Binding a mixed surface on dephospho-CoA kinase

This site on a bacterial dephospho-CoA kinase interleaves nonpolar side chains with acidic and basic ones. A helical minibinder must cover the greasy patches without stranding the charges between them.

Target: MNIGLTGGIATGKSTVSQMLVKRGALLIDADVIAREVMEPGHPVLQAVRERFGPDVIYDDGTLNRKRLGEIVFSDPEKLKALNGLTHPAIRAEMRKRMAAYEAADPGRLVVVDIPLLYESGLETMFEQVMVVYVPRELQLKRLMQRDELTLEQAEARIRAQMDIEKKKERADILIDNSLGMDKTELQIAEFWRNKVLL

Starting binder: MRDDDDEERRELEERLRRRGERLYERGGREPPDPRAFSELYWLALALGYDAREAERGLEVAVEVAERLRSRPPRSPPRRRRRR

A model of the two together, with the target as the first chain:
């Protein structure tokens, strides 16, 4: 069984992912994959070199991210070209790791942690999507406290993502993280029991 | 090094800020499309920035875009009016 795990800014997604791993889930971190596809030895890095020139790679084979950034941030066509190389590779690597985990241990839950899952249009890659939810008002409060922001600053940051209430409506599995740690753990326990329905 | 990491973070934030300004000018008074901002997040990660650097740069770009939207939609004030 596989799920995509997402949430919104300040909803506590990492708390839920840790609870799932503690119960035996296998975790795939999409943010780590996004960085790893640009490391030496990946075919994507060679394609990037061919597309953008040899100056984007150091002599030791590592990415010259400052040089690549200079090229792509100033030119929308080149930015699209880079995304056209990296996004399919990230998706392919996620699928590869999911398939490997499911083949090695079919009875375990595979969790793919994706902060911007809906915004990236990735929901169809997974059997189900789990959303870590808090009401928007609590999301604002937690963000303001966490980052010492004014209300205006926190509202601007929350608007960078899809509204958490819309994610709640689209979720296959909802974990309400607004009710205290014990209630979050109880919901995970119920999900865990139900995923093995026999 | 720490000094090099801070400089790279500031460069990312500045580039994302300019991108936010362009999104505002292209979108007019409409809110930015969350898919456009998600593309900046994945780009920052692919360029080797960590998730906190990517999140911070995205947040700065959104703040800039929102500040520009709160202004009246008018031509650059000094160039046209001073002739």
């Amino acid at each position: 069984m596989n799920i995509g795990l997402t949430g919104g800014i300040a909803t506590g997604k990492s708390t839920v992912s840790q609870m799932l791993v503690k119960r035996g889930a296998l975790l795939i971190d999409a943010d780590v994959i996004a960085r790893e596809v640009m490391e030496p030895g990946h075919p994507v890095l060679q394609a990037v070199r061919e597309r953008f020139g040899p100056d984007v790679i150091y002599d030791d084979g590592t990415l010259n991210r400052k040089r690549l950034g200079e090229i792509v941030f100033s030119d929308p066509e080149k930015l699209k070209a880079l995304n056209g190389l990296t996004h399919p590779a990230i998706r392919a690597e996620m699928r590869k790791r999911m398939a490997a985990y499911e083949a090695a241990d079919p009875g375990r839950l595979v969790v793919v942690d994706i902060p911007l899952l809906y915004e990236s249009g990735l929901e169809t890659m997974f059997e189900q999507v789990m959303v870590v939810y808090v009401p928007r008002e609590l999301q604002l409060k937690r963000l303001m406290q966490r980052d010492e922001l004014t209300l205006e600053q926190a509202e601007a940051r929350i608007r960078a993502q899809m509204d958490i209430e819309k994610k709640k409506e689209r979720a296959d599995i909802l974990i309400d993280n607004s009710l205290g740690m014990d209630k979050t753990e109880l919901q995970i326990a119920e999900f865990w029991r139900n995923k093995v329905l026999l | 090094m720490r000094d090099d990491d801070d400089e790279e973070r500031r460069e990312l934030e500045e580039r994302l800020r300019r991108r936010g300004e362009r999104l505002y000018e292209r979108g007019g008074r409409e809110p930015p499309d969350p898919r456009a901002f998600s593309e900046l997040y994945w780009l920052a990660l692919a360029l080797g920035y960590d998730a906190r650097e990517a999140e911070r740069g995205l947040e700065v770009a959104v703040e800039v875009a929102e500040r520009l939207r709160s202004r009246p939609p008018r031509s650059p004030p000094r160039r046209r009016r001073r002739r």

All structures and outcomes here are computed, with no laboratory measurement behind them. Each step mutates the binder and is compared with the baseline, the best design so far.

Step 1. R15F/R35E/E66D alters Arg15, which lies against target Glu70 and Phe73; Arg35, which grazes target Glu119; and Glu66, which pairs with target Arg159. Predicted binding is unchanged, so the baseline stays. Phe15 keeps only Phe73, while the shorter Asp66 preserves the salt bridge.

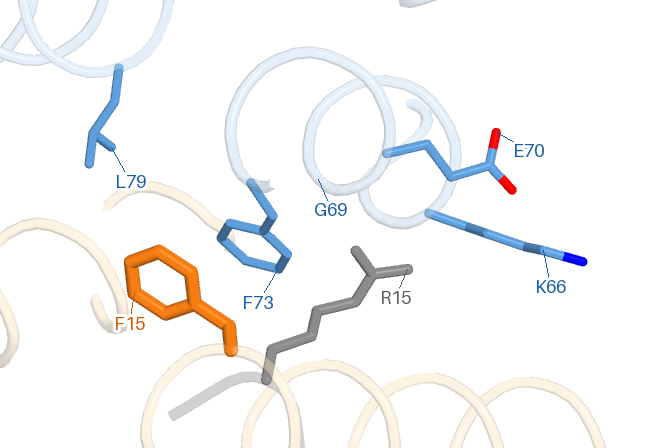
R15F near target Glu70 and Phe73, with the old side chain gray, the new one orange and target residues blue. Here and below, any dashes link polar atoms that lie close in one sampled model; only those that persist from model to model count as bonds in the text.

Step 2. E8P/E39Q/E59D replaces three glutamates: Glu8 and Glu59 form salt bridges with target Arg65 and Arg157, and Glu39 brushes target Asn83 and His87. The set is predicted to be tolerated, but is not kept. Asp59 retains its bridge and Pro8 cannot, suggesting that the Arg65 pairing is dispensable.

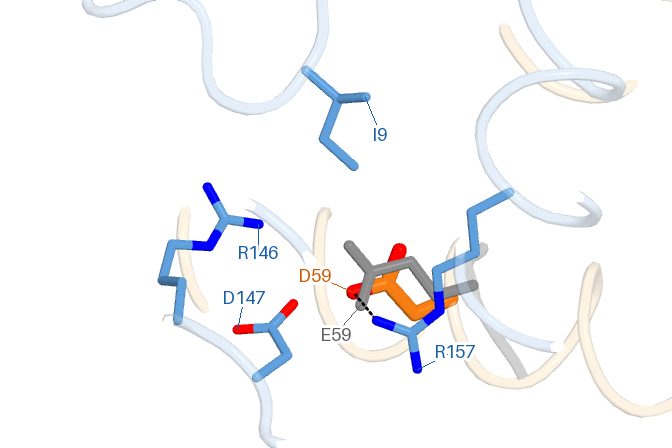
E59D with target Arg146, Asp147 and Arg157.

Step 3. E59P removes a helix 3 carboxylate that pairs with target Arg157 but also sits near target Asp147. Predicted binding is about the same, and the baseline stands. Pro59 has no lasting partner and the binder shifts. Lost attraction, relieved repulsion and new helix 2 contacts may cancel out.

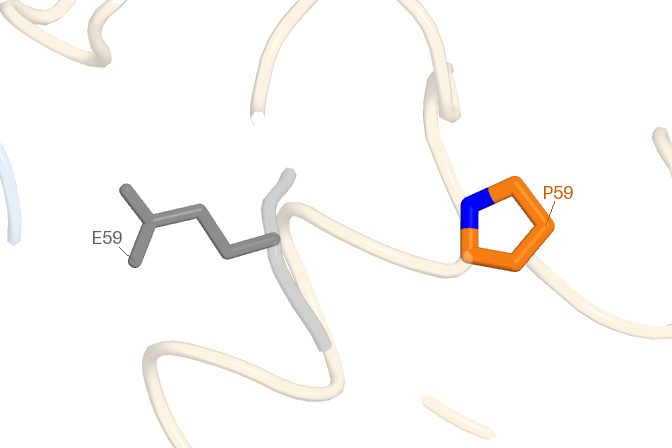
E59P with the old binder overlaid on the new pose and no target residue near enough to draw.

Step 4. E63M changes helix 3's other salt bridge partner for target Arg157. Predicted binding is improved, and this becomes the baseline. Met63 rests on target Glu152, Gln153 and Ala156. A flexible, uncharged chain probably covers this helical face better, while binder Glu59 still serves Arg157.

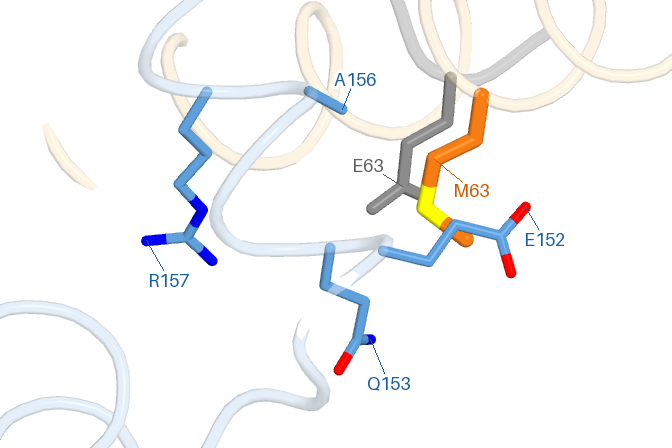
E63M beside target Glu152, Gln153, Ala156 and Arg157.

Step 5. L43T shrinks a helix 2 leucine nestled against target Phe73, Leu79 and Leu82. The mutation is predicted to be tolerated, without displacing the baseline. Thr43 gives up Leu82 but hydrogen-bonds to target Asn83, apparently an even trade.

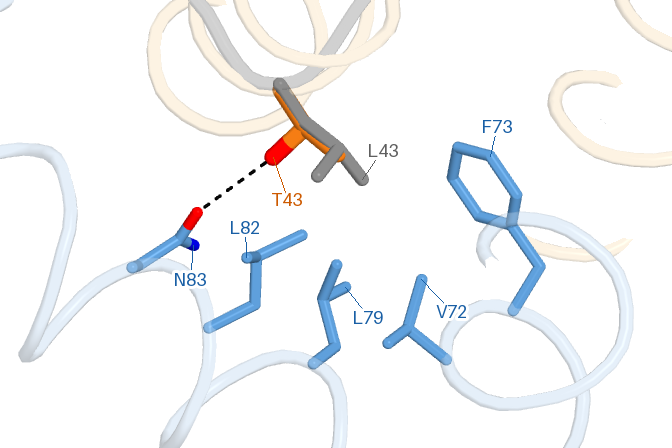
L43T among target Phe73, Leu79, Leu82 and Asn83.

Step 6. P34M/Y41W/L45F enlarges three helix 2 residues. Pro34 touches target Gln161 and Met162, Tyr41 hydrogen-bonds to target Asp31, and Leu45 meets Asp31 and target Ala34. This design is predicted to bind worse and is dropped. Its placement is too uncertain for contacts to be read, so crowding or loss of the tyrosine hydroxyl are only guesses.

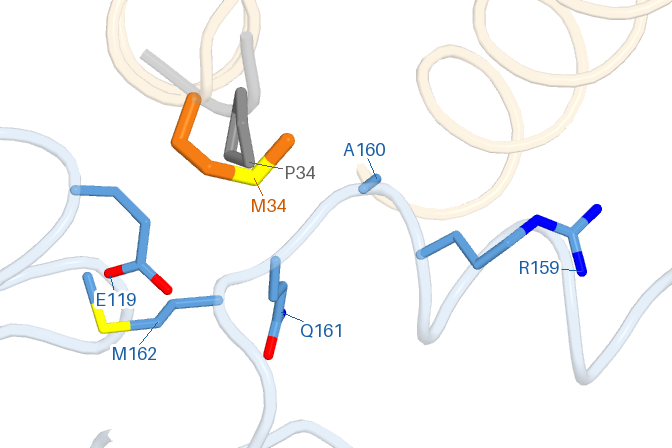
P34M near target Gln161 and Met162.

Step 7. E39D/Y49K/R56A/R67Y changes loop residue Tyr49, which leans on target Arg65, and three residues making little or no contact. Predicted binding is weaker, and the set is discarded. Asp39 reaches target His87 and Tyr67 reaches target Leu79, but Lys49 leaves Arg65, as does the backbone hydrogen bond from binder Gly48. Loosening this loop may outweigh the gains.

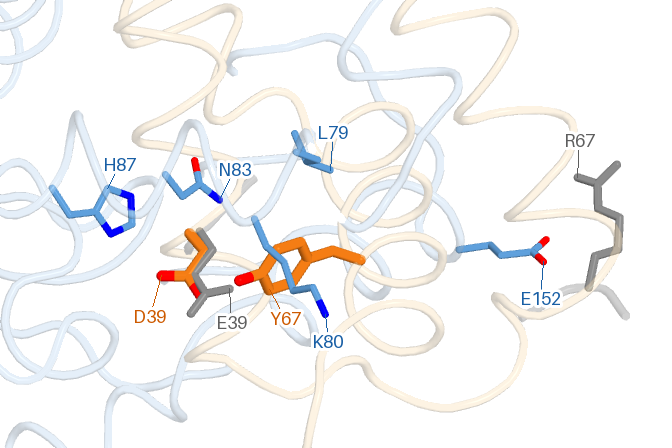
E39D and R67Y with target Leu79, Asn83 and His87.

Step 8. A51P alters an alanine early in helix 3 that just skims target Asp31 and Arg35. Predicted binding is unchanged, so the alanine stays. Pro51 settles against Asp31, and proline is often accommodated near a helix's start.

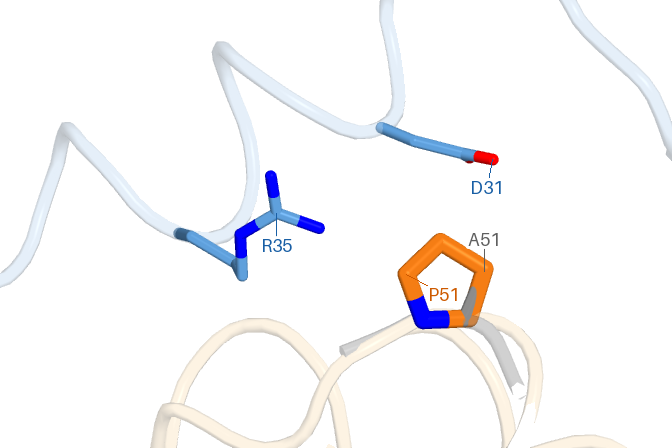
A51P beside target Asp31 and Arg35.

Step 9. L43T/L45I/E59Q revisits Leu43, on the target's Phe73 patch; Leu45, on target Asp31 and Ala34; and Glu59, on target Gln153 and Arg157. Predicted binding is stronger, and all three carry forward. Thr43 again bonds to Asn83, Ile45 keeps both partners, and Gln59 trades the salt bridge for a hydrogen bond to Arg157. Since L43T alone was neutral, the gain presumably needs at least one of the others.

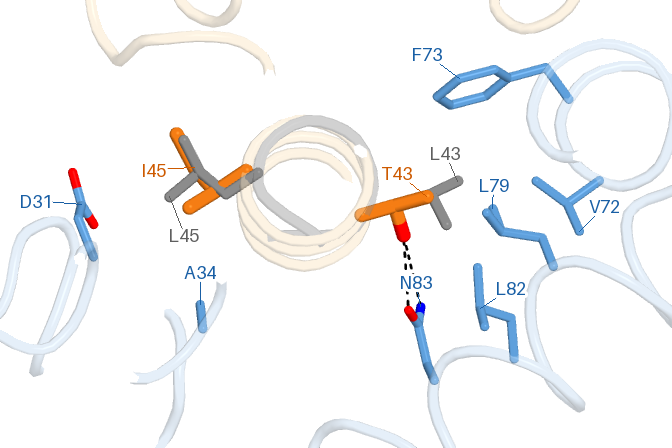
L43T and L45I with target Asp31, Ala34, Phe73 and Asn83.

Step 10. S38A strips the hydroxyl from a helix 2 serine that touches target Leu116 and hydrogen-bonds to the backbone of target Glu119. It is predicted to be damaging and is rejected. Ala38 still touches both residues, which points to the missing hydrogen bond as the cause.

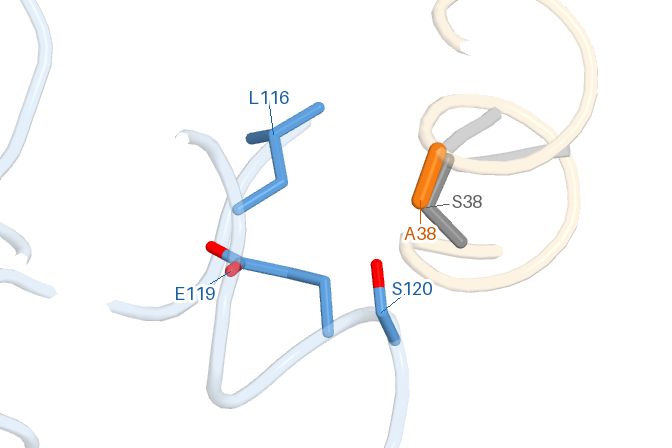
S38A with target Leu116, Glu119 and Ser120.

Step 11. R15L/R19W/P31L replaces two helix 1 arginines and a loop proline with no stable target contact. Arg15 covers target Gly69, Glu70 and Phe73, forming a salt bridge with Glu70, and Arg19 touches target Pro76. Predicted binding is improved, giving a new baseline. Leu15 covers the same residues without the charge, Trp19 moves onto Phe73, and Leu31 remains unengaged. Nonpolar cover for that ring is a plausible, though unisolated, reason.

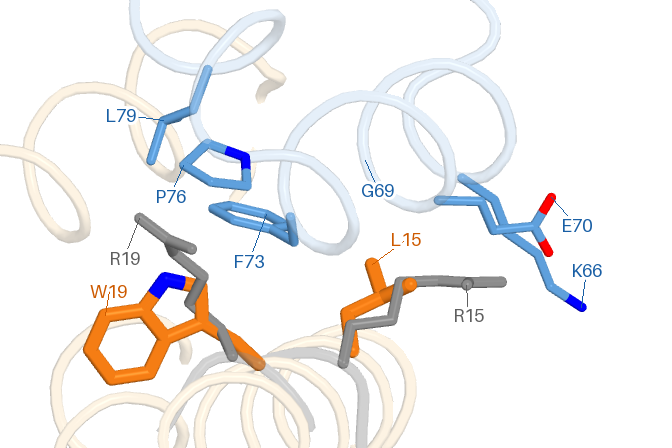
R15L and R19W around target Glu70, Phe73 and Pro76.

Step 12. Y49H/A51S/V62L changes Tyr49, on target Arg65; Ala51, at the fringe near target Asp31; and Val62, on target Ala156 and Ala160. Predicted binding is reduced, so the baseline holds. His49 keeps a backbone hydrogen bond to target Arg35 but loses Arg65, while Leu62 adds target Arg159. As in step 7, removing the tyrosine is a suspect.

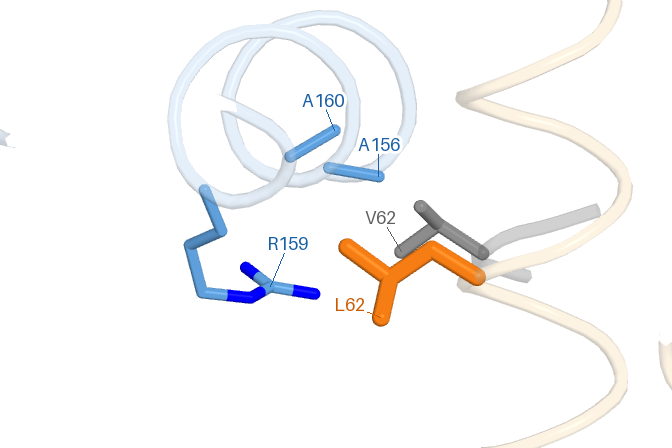
V62L against target Ala156, Arg159 and Ala160.

Step 13. R22A/P34L/F37Y/E39D alters Arg22, on target Ser74; Pro34, on target Glu119, Gln161 and Met162; Phe37, on target Ala160; and the loosely engaged Glu39. The design is predicted to bind better and becomes the baseline. Ala22 and Tyr37 keep their partners, and Leu34 lets go of Glu119. Asp39 and binder Trp42 now meet target His87, and binder Trp19 forms a backbone hydrogen bond with target Phe73. The fit may be snugger, but no one mutation can be credited.

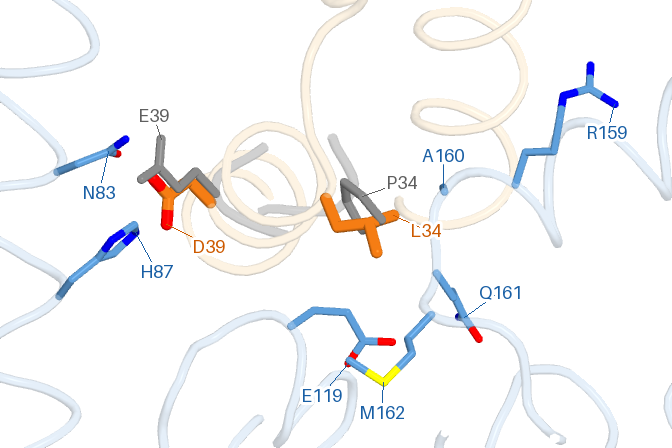
P34L and E39D with target His87, Gln161 and Met162.

Step 14. W19Y/W42I/Q59W changes Trp19, on target Phe73; Gln59, bonded to target Arg157; and Trp42, which spans target Ala30, Ala34, His87, Ile114 and Pro115 and hydrogen-bonds to target Ser120. Predicted binding is much weaker, and the set is dropped. Tyr19 keeps Phe73, Trp59 loses the hydrogen bond, and Ile42 retains only Ala34 and His87. Vacating the indole's pocket is the likeliest cost.

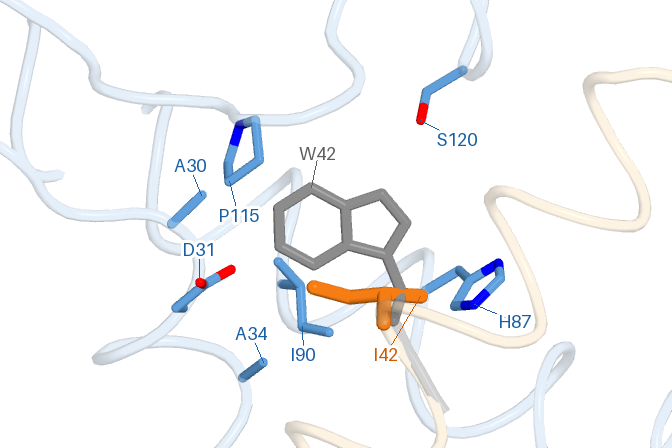
W42I among target Ala30, Ala34, His87, Pro115 and Ser120.

Step 15. S38M/I45R/Y49S replaces Ser38, bonded to target Glu119; Ile45, on target Asp31, Ala34 and Arg35; and Tyr49, on target Arg65. The set is predicted to be severely damaging and is not kept. Met38 touches more of the target but lacks the hydrogen bond, Arg45 pairs with Asp31 but leaves Ala34 and Arg35, and Ser49 disengages. The new salt bridge apparently cannot repay these losses.

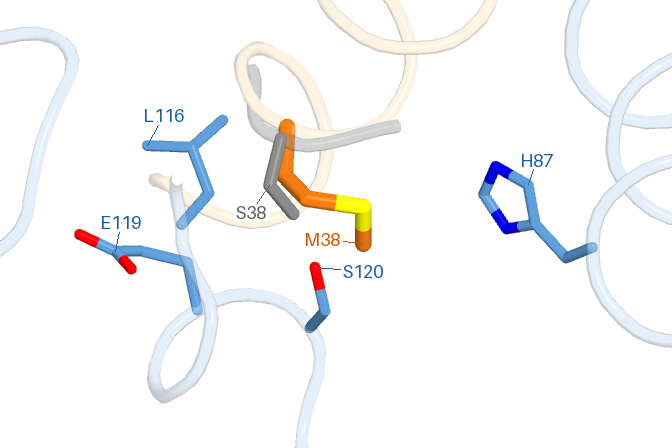
S38M with target His87, Leu116, Glu119 and Ser120.

The best design, from step 13, also carries the mutations of steps 4, 9 and 11. It has a confidently modelled interface and is predicted to bind far better than the starting binder.

Final binder: MRDDDDEERRELEELLRRWGEALYERGGRELPDLRAYSDLYWTAIALGYDAREAERGLQVAVMVAERLRSRPPRSPPRRRRRR

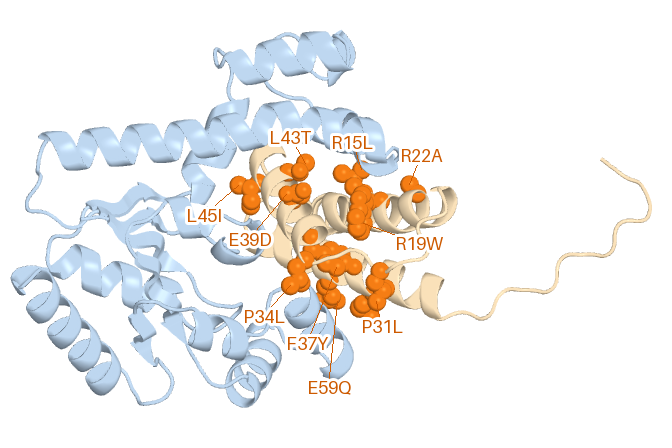
The final complex, with the target pale blue, the binder pale orange and side chains that differ from the start as orange spheres.

The predictions favor a binder anchored by helix 2. That means a small hydrogen-bond donor at 38 for the target's Glu119 backbone, tryptophan at 42 in the pocket by target Ile114 and Ser120, tyrosine at 41 for target Asp31, and a branched aliphatic residue at 45. On helix 1, they favor nonpolar residues at 15 and 19 over target Phe73. On helix 3, they favor methionine at 63 against target Ala156, while an uncharged glutamine at 59 can serve target Arg157.

Only the preferences at 38 and 63 rest on single mutations; the rest are inferred from combinations. The predictions argue against removing the Ser38 hydroxyl, shrinking Trp42, putting an aromatic or charged residue at 45, or replacing Tyr49 beside target Arg65. Several salt bridges, by contrast, can be given up with no predicted loss.